The binder covers a mixed surface on its target, a nuclear transport factor 2 family protein from Pseudoalteromonas. Helix, strand and loop residues present methionine, leucine and phenylalanine side chains, interspersed with positively charged groups. All structures and binding effects described here are computed estimates, and confirming them would take experiments.

Target sequence: MTEQERGASQVVDKLILAYNDRNIEAFLDLYAEDVAFYMYPQTLMFTGKKKLIERYGLMFKKTKCLKSTSLKRIIHGNIVIDHESSQVCFNDAGKVDKYSEFVTSYQIDDGKIRKVVFFK

Starting minibinder, 67 residues: NIEDIEVTEEDIEKIKNIKNLNKKPGIDSYEKMIKFHDRVVELSKSSGDKDALEDVLVKLLIQYEPI

Backbone model:
């Protein structure tokens, strides 16, 4: 595993920690200013940190728990592909309202996430 | 034509009242979901019921999958 690949994997590790801590500042710091989010195969969801804040700021503010877990990871160059499980509590911190699994790809440029593709 | 997709008060009310967040809110494409989300964001900026609209946004995000 190259130094670039190790660094890319570490960015995604930090992302999961920030998400699970609902730490909006640490979360936002991991993204490029011009980040683009896609839903597979090529549907653009949004671009830029302003939209990211609108989306994840509300998620972190309104949820009672967030837990994402990396089940399996593929690392190649500056690309990280994660198979993740997720738990979300909305009504009560002691009650998981949503269990899900999904695949996400991350493009890491200069230590920042520049593109995200969700595979639902 | 994407601009023909309309977000109604009925659509908003349906999501607002969902109790089972494992079920999708009946929006039948991700493109329509994005437009619905963006419309609700705009409404939340000008509405006196901002907290309820923010709940709708988060319920939508939970149902269509996270990041």
């Amino acid at each position: 595993m190259t130094e670039q690949e190790r660094g890319a994997s570490q960015v995604v590790d930090k992302l999961i920690l920030a998400y699970n801590d609902r730490n909006i500042e640490a979360f936002l710091d991991l993204y490029a200013e011009d980040v683009a989010f896609y839903m597979y195969p090529q549907t653009l969801m949004f671009t830029g940190k302003k939209k990211l804040i609108e989306r994840y700021g509300l998620m972190f503010k309104k949820t009672k728990c967030l837990k994402s877990t990396s089940l399996k990871r593929i690392i190649h160059g500056n690309i990280v592909i994660d198979h993740e499980s997720s738990q979300v509590c909305f009504n009560d911190a002691g009650k998981v309202d949503k269990y899900s699994e999904f695949v996400t790809s991350y493009q890491i440029d200069d230590g920042k996430i520049r593109k995200v593709v969700f595979f639902k | 034509n994407i601009e023909d997709i309309e977000v109604t008060e009925e659509d908003i009310e349906k999501i607002k009242n969902i109790k089972n967040l494992n079920k999708k809110p009946g929006i039948d494409s991700y493109e329509k979901m994005i437009k619905f989300h963006d419309r609700v964001v705009e409404l939340s900026k000008s509405s006196g019921d901002k907290d309820a609209l923010e709940d709708v946004l988060v319920k939508l995000l939970i149902q269509y999958e996270p990041i």

In the starting model, the binder's third helix lies across target Leu58, Met59 and Phe90. Its second helix reaches target Met39 and Met45, and a loop meets target Asp97. Each candidate edits the current lead, the best binder design so far, which at first is the starting sequence.

Candidate 1 combines Asp51→Leu and Glu54→Arg in the third helix, and it scores far below the current lead. Binder Asp51 and Glu54 originally form salt bridges with target Lys62 and Lys61, respectively, and Glu54 also rests against target Leu58. The edited binder cannot be placed reliably, so its new contacts are unknown. Charge is a likely cause: leucine removes one attraction, and arginine turns the other into a repulsion.

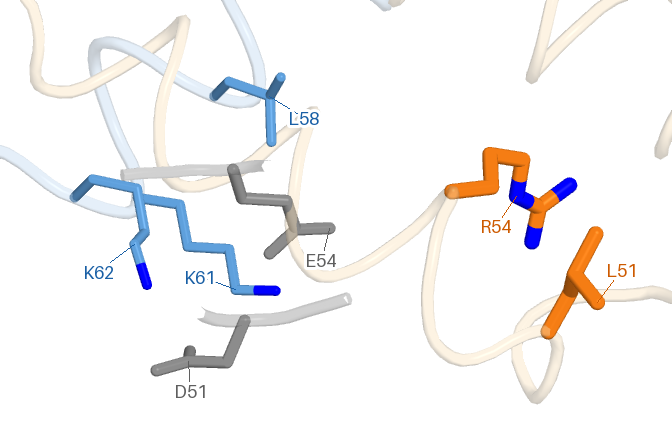
Asp51→Leu and Glu54→Arg are overlaid on the earlier pose near target Leu58, Lys61 and Lys62, with old side chains gray, new ones orange and target residues blue. In every panel, a dashed line is a polar contact in that particular model; a bond that most other predictions lack is treated as absent in the text.

Candidate 2 makes Val58→Glu and Ile62→Gln in the same helix, and the predicted effect is strongly negative. In the current lead, binder Val58 nestles among target Leu58, Met59, Lys62 and Phe90, while binder Ile62 meets target Met59, Val88, Phe90 and Lys98. No dependable pose emerges after the edits. Polar groups here would probably have to shed water without finding enough hydrogen-bond partners to compensate.

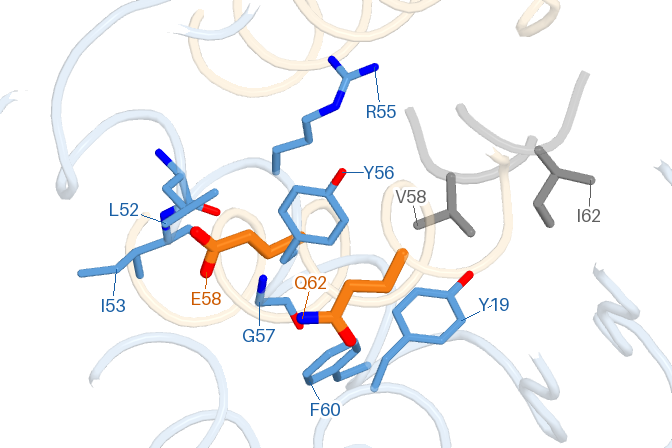
Val58→Glu and Ile62→Gln are superimposed on the earlier pose, with target residues including Tyr19, Arg55 and Tyr56.

Candidate 3 pairs Asp38→Glu in the second helix with Ile62→Trp in the third, and is a much poorer predicted binder. Binder Asp38 only grazes target Lys51, whereas binder Ile62 sits in the hydrophobic patch around target Met59 and Phe90. Tryptophan may be too bulky for that space, although the candidate's placement is uncertain and neither edit is tested alone.

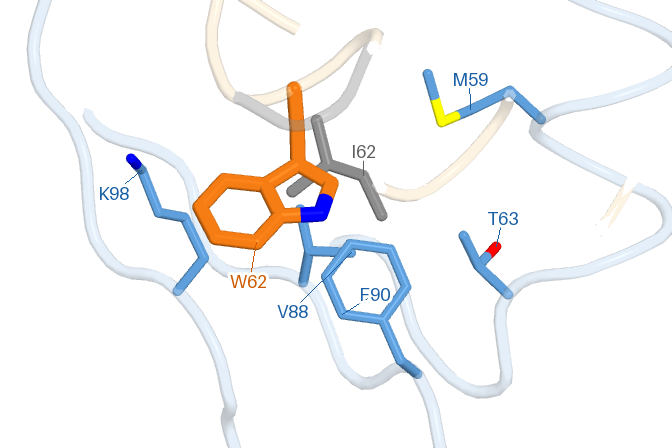
Ile62→Trp is shown with target Met59, Thr63, Val88, Phe90 and Lys98.

Candidate 4, with Tyr30→Ile and His37→Asp in the second helix, is predicted to weaken binding greatly. Binder Tyr30 lies against target Met39 and Met45, while binder His37 has no consistent partner. Aromatic rings pair well with methionine's polarizable sulfur, and the shorter isoleucine lacks that broad face. This could explain the loss, but no trustworthy pose is available, and the added charge may contribute.

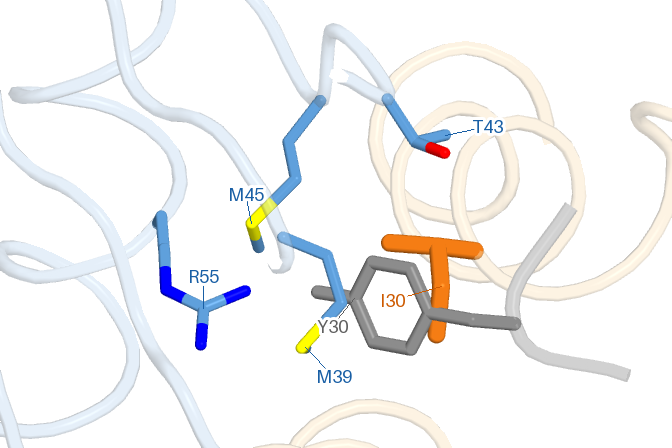
Tyr30→Ile appears beside target Met39, Thr43, Met45 and Arg55.

Candidate 5 carries Leu21→Met in a loop and Tyr30→Arg, a combination expected to hurt. Before the edits, binder Leu21 leans on target Phe90 and Asp97; afterward, the binding arrangement is unresolved. Methionine is more flexible than leucine, and arginine brings a charge to where the ring met the target's methionines. Either could loosen the fit.

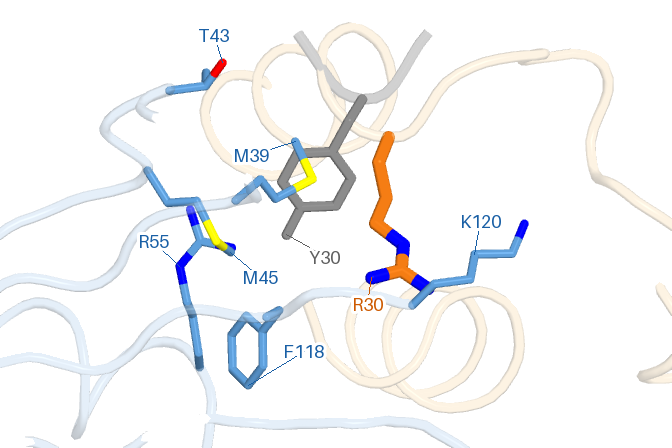
Tyr30→Arg is drawn with target residues including Met39, Met45, Arg55 and Lys120.

Candidate 6 makes Tyr30→Glu alone and scores far below the current lead. The ring that covered target Met39 and Met45 is gone, and the binder no longer settles into a clear position. Here the loss can be assigned to binder position 30. A strongly hydrated carboxylate is presumably a poor partner for nonpolar methionines.

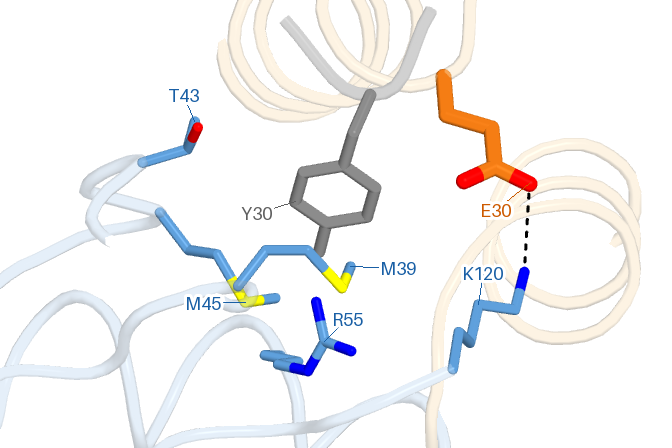
Tyr30→Glu is shown among target Met39, Thr43, Met45, Arg55 and Lys120.

Candidate 7 introduces Val58→Gln, with a large negative predicted effect. Valine offers a compact hydrocarbon surface to target Leu58, Met59 and Phe90, whereas glutamine is longer and ends in a polar amide. Its contacts cannot be assigned with confidence, but the result suggests that size or polarity can disrupt this site even without a charge.

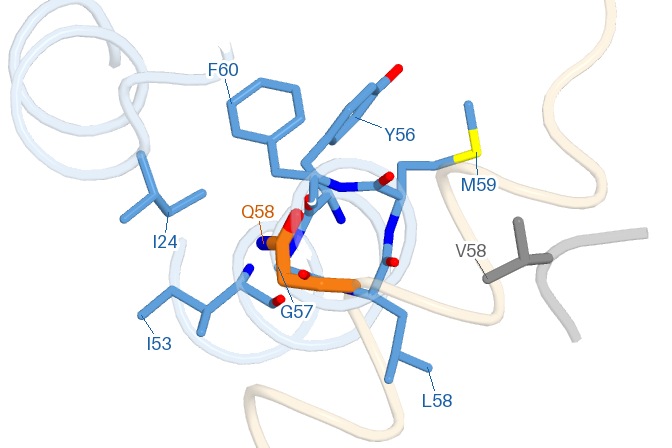
Val58→Gln is laid onto the earlier pose, with target residues including Tyr56, Leu58 and Met59.

Candidate 8 has the loop edit Lys24→Tyr and is a poorer predicted binder. Binder Lys24 sits near target Lys120, so replacing it removes a possible repulsion. Yet the tyrosine finds no lasting contact, and binder Asn22 loses its packing against target Lys98. The edit may shift the loop in a way that costs more than the charge relief gains.

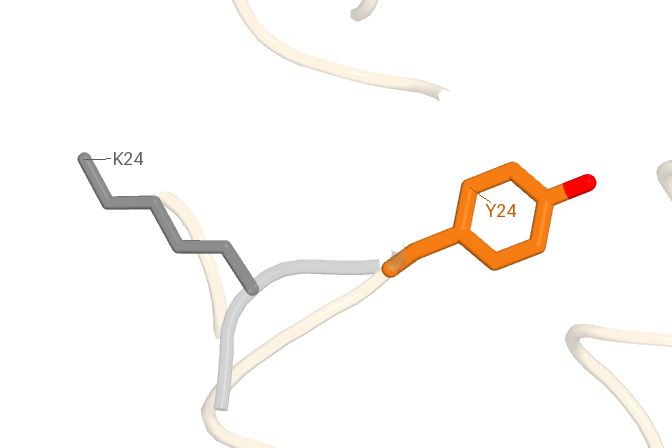
Lys24→Tyr is shown with the old binder laid onto the new pose and no target residue near enough to draw.

Candidate 9 joins Asn22→Ile in that loop to Ile67→Val at the C-terminus, and is predicted to weaken binding. Binder Asn22 hydrogen-bonds to the backbone of target Asp97, which an isoleucine side chain cannot do. Binder Ile67 only brushes target residues such as Tyr19 and Phe118. Losing the hydrogen bond is a plausible cause, though paired edits and an uncertain pose leave the question open.

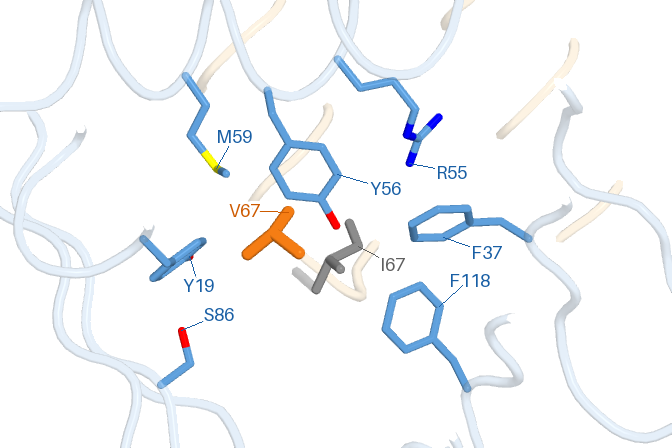
Ile67→Val appears with target residues including Tyr19, Arg55, Tyr56 and Phe118.

Candidate 10 makes His37→Tyr in the second helix and scores above the current lead. Where histidine had no consistent partner, tyrosine lightly touches target Glu54, Arg55 and Leu58. Elsewhere, binder Tyr30 gains packing against target Thr43, binder Glu65 meets target Met45, and binder Asp51 adds a backbone hydrogen bond with target Lys62. The larger ring may help seat the whole binder, since its own contacts are slight. This edit is carried forward.

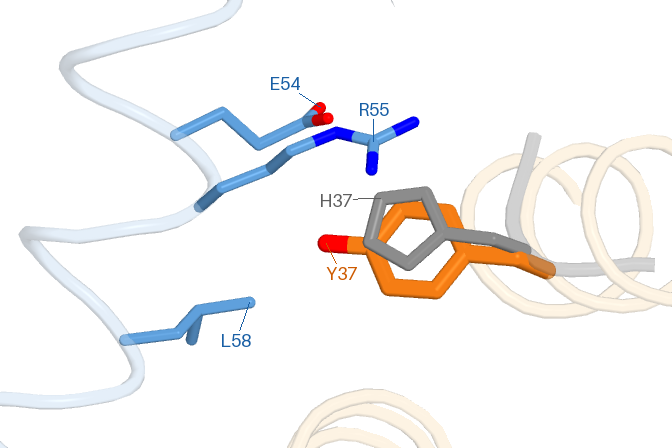
His37→Tyr is drawn beside target Glu54, Arg55 and Leu58.

Candidate 11 combines Val58→Met and Ile62→Met, which together are expected to hurt considerably. Both original side chains press against target Phe90 and its neighbors, and the edited binder has no well-defined placement. Methionine is also hydrophobic, so that property alone seems insufficient. The patch may prefer the compact, branched shapes of valine and isoleucine.

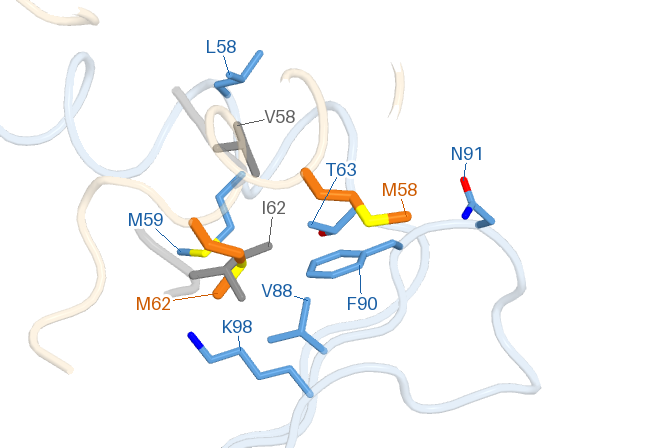
Val58→Met and Ile62→Met are shown with target residues including Leu58, Met59, Val88 and Phe90.

Candidate 12 pairs Tyr30→Glu with Lys59→Asn in the third helix, and the predicted effect is strongly negative. In the current lead, binder Tyr30 covers target Met39, Thr43 and Met45, and binder Lys59 lies along target Phe90. The new contacts are unresolved. Tyr30→Glu was already very costly by itself, so this result says little about the shorter asparagine.

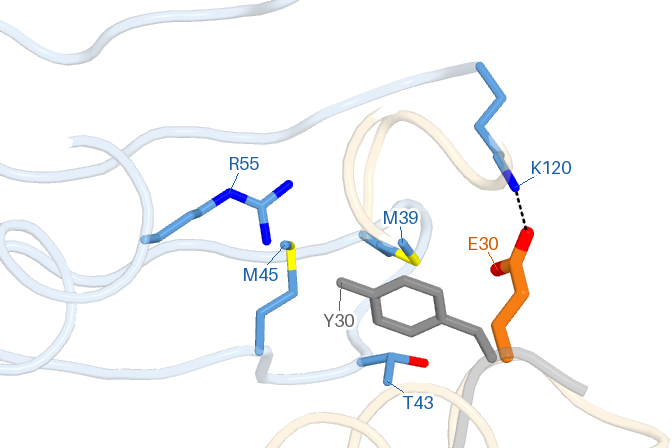
Tyr30→Glu is pictured with target Met39, Thr43, Met45, Arg55 and Lys120.

Candidate 13, carrying Tyr30→Phe, is a far poorer predicted binder. The edit keeps the ring that met target Met39, Thr43 and Met45 and removes only its hydroxyl, yet no reliable pose remains. The hydroxyl therefore appears to matter, although tyrosine's packing contacts do not explain why.

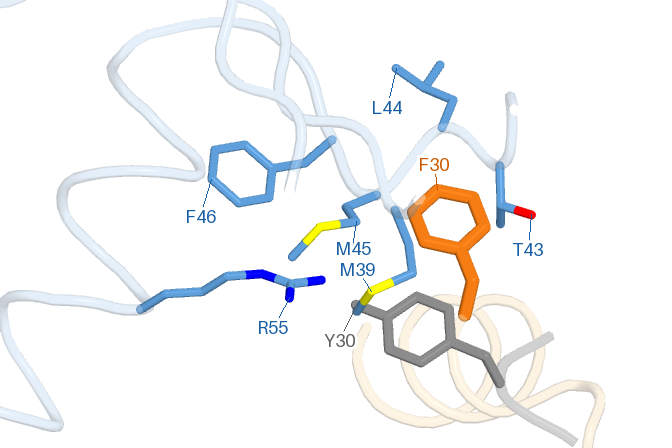
Tyr30→Phe is overlaid on the earlier pose near target residues including Met39, Thr43 and Met45.

Candidate 14 makes Gln63→Ile in the third helix and Glu65→Asp in the following loop, and is predicted to strengthen binding. In the current lead, binder Gln63 only skims target Lys98 and Lys120; isoleucine makes a hydrogen bond to that Lys98 through its backbone. Binder Asp65 keeps glutamate's salt bridge to target Arg55 but gives up its contact with target Met45. Binder Ile67 gains packing against target Val88, while binder Tyr30 loses it against target Thr43. The binder's tail may be better seated, though neither edit can be credited separately. Both are kept.

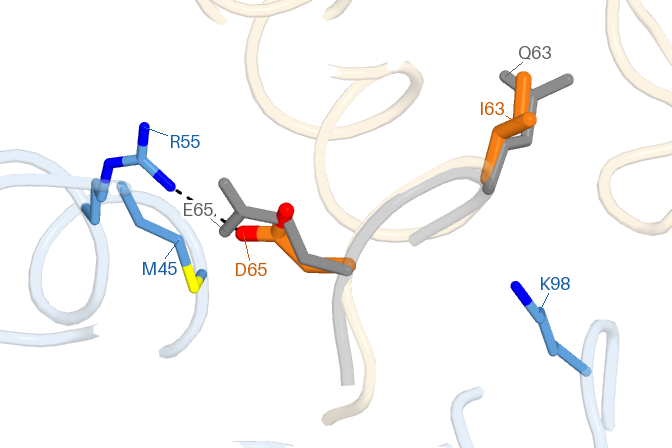
Gln63→Ile and Glu65→Asp appear with target Met45, Arg55 and Lys98.

Candidate 15 carries Ile34→Leu in the second helix and Leu57→Ala in the third, and the predicted effect is positive. Binder Leu34 rests against target Met45, which isoleucine hardly reached, while the small Ala57 surrenders most of the binder's contact from that position with target Leu58. Binder Glu31 gains a hydrogen bond to target Thr43, and binder Val58 regains packing against target Met59. The altered shapes may let both helices settle more closely. The pair is carried forward together.

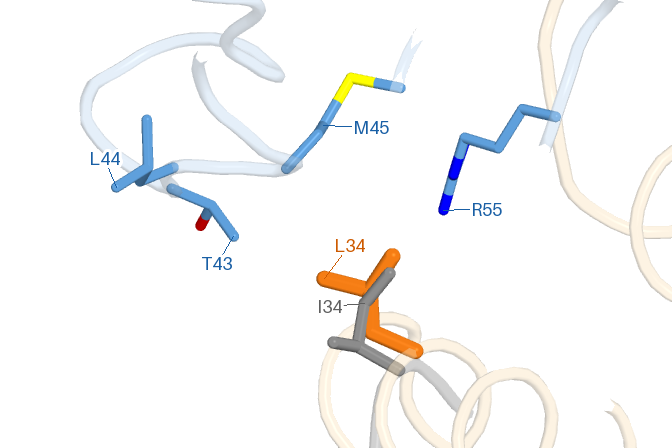
Ile34→Leu is shown beside target Thr43, Leu44, Met45 and Arg55.

Candidate 16 introduces Tyr37→Asp and scores far below the current lead. Binder Tyr37 by now lies against target Arg55, and aspartate replaces that packing with a salt bridge. Meanwhile, binder Glu31 loses its hydrogen bond to target Thr43. Tyrosine outperforms both histidine and aspartate here, suggesting that its reach and broad ring are worth more than a charge pair.

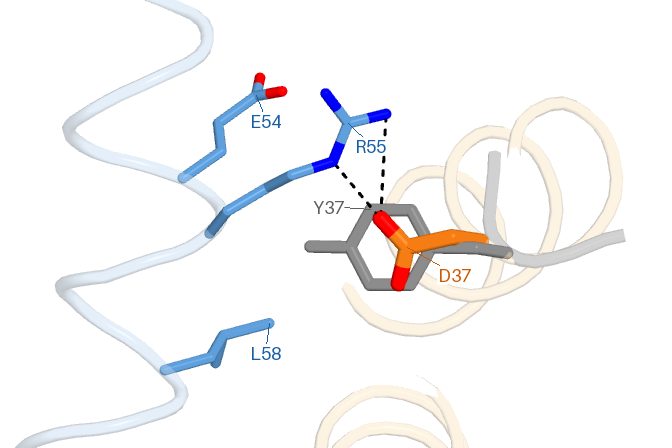
Tyr37→Asp is drawn with target Glu54, Arg55 and Leu58.

The best design overall is candidate 15, a far better predicted binder than the start, with a confidently modelled interface. It carries Ile34→Leu, His37→Tyr, Leu57→Ala, Gln63→Ile and Glu65→Asp.

Final sequence: NIEDIEVTEEDIEKIKNIKNLNKKPGIDSYEKMLKFYDRVVELSKSSGDKDALEDVAVKLLIIYDPI

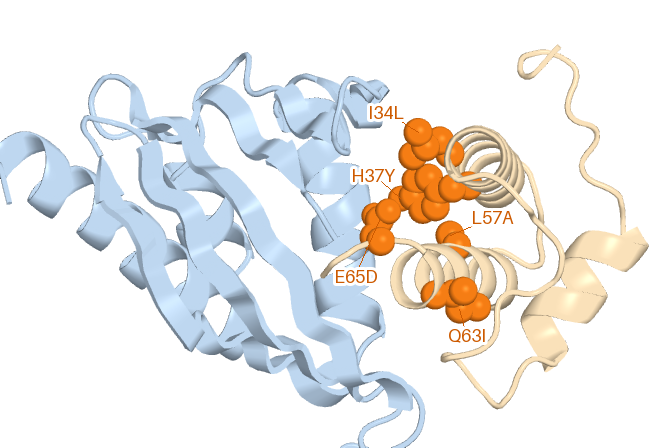
The final complex is shown with the target pale blue, the binder pale orange and side chains that differ from the start as orange spheres.

Against this target, the predictions favor compact, branched hydrophobic residues at binder positions 58 and 62, facing the patch around target Met59 and Phe90. They also favor tyrosine at binder position 30, against target Met39 and Met45, and at binder position 37, against target Arg55. Single edits support the choices at 30, 37 and 58, while position 62 is only ever changed alongside another.

Paired edits suggest keeping acids at binder positions 51 and 54 opposite target Lys62 and Lys61, and keeping binder Asn22 for its hydrogen bond to target Asp97. They also favor binder Leu34 together with Ala57, and Ile63 together with Asp65. The predictions argue against polar, longer or bulkier side chains at binder positions 58 and 62, and against replacing binder Tyr30, even with phenylalanine. They also caution against judging by charge alone, since neither removing a like-charge neighbor at binder position 24 nor trading the ring at 37 for a salt bridge is expected to help.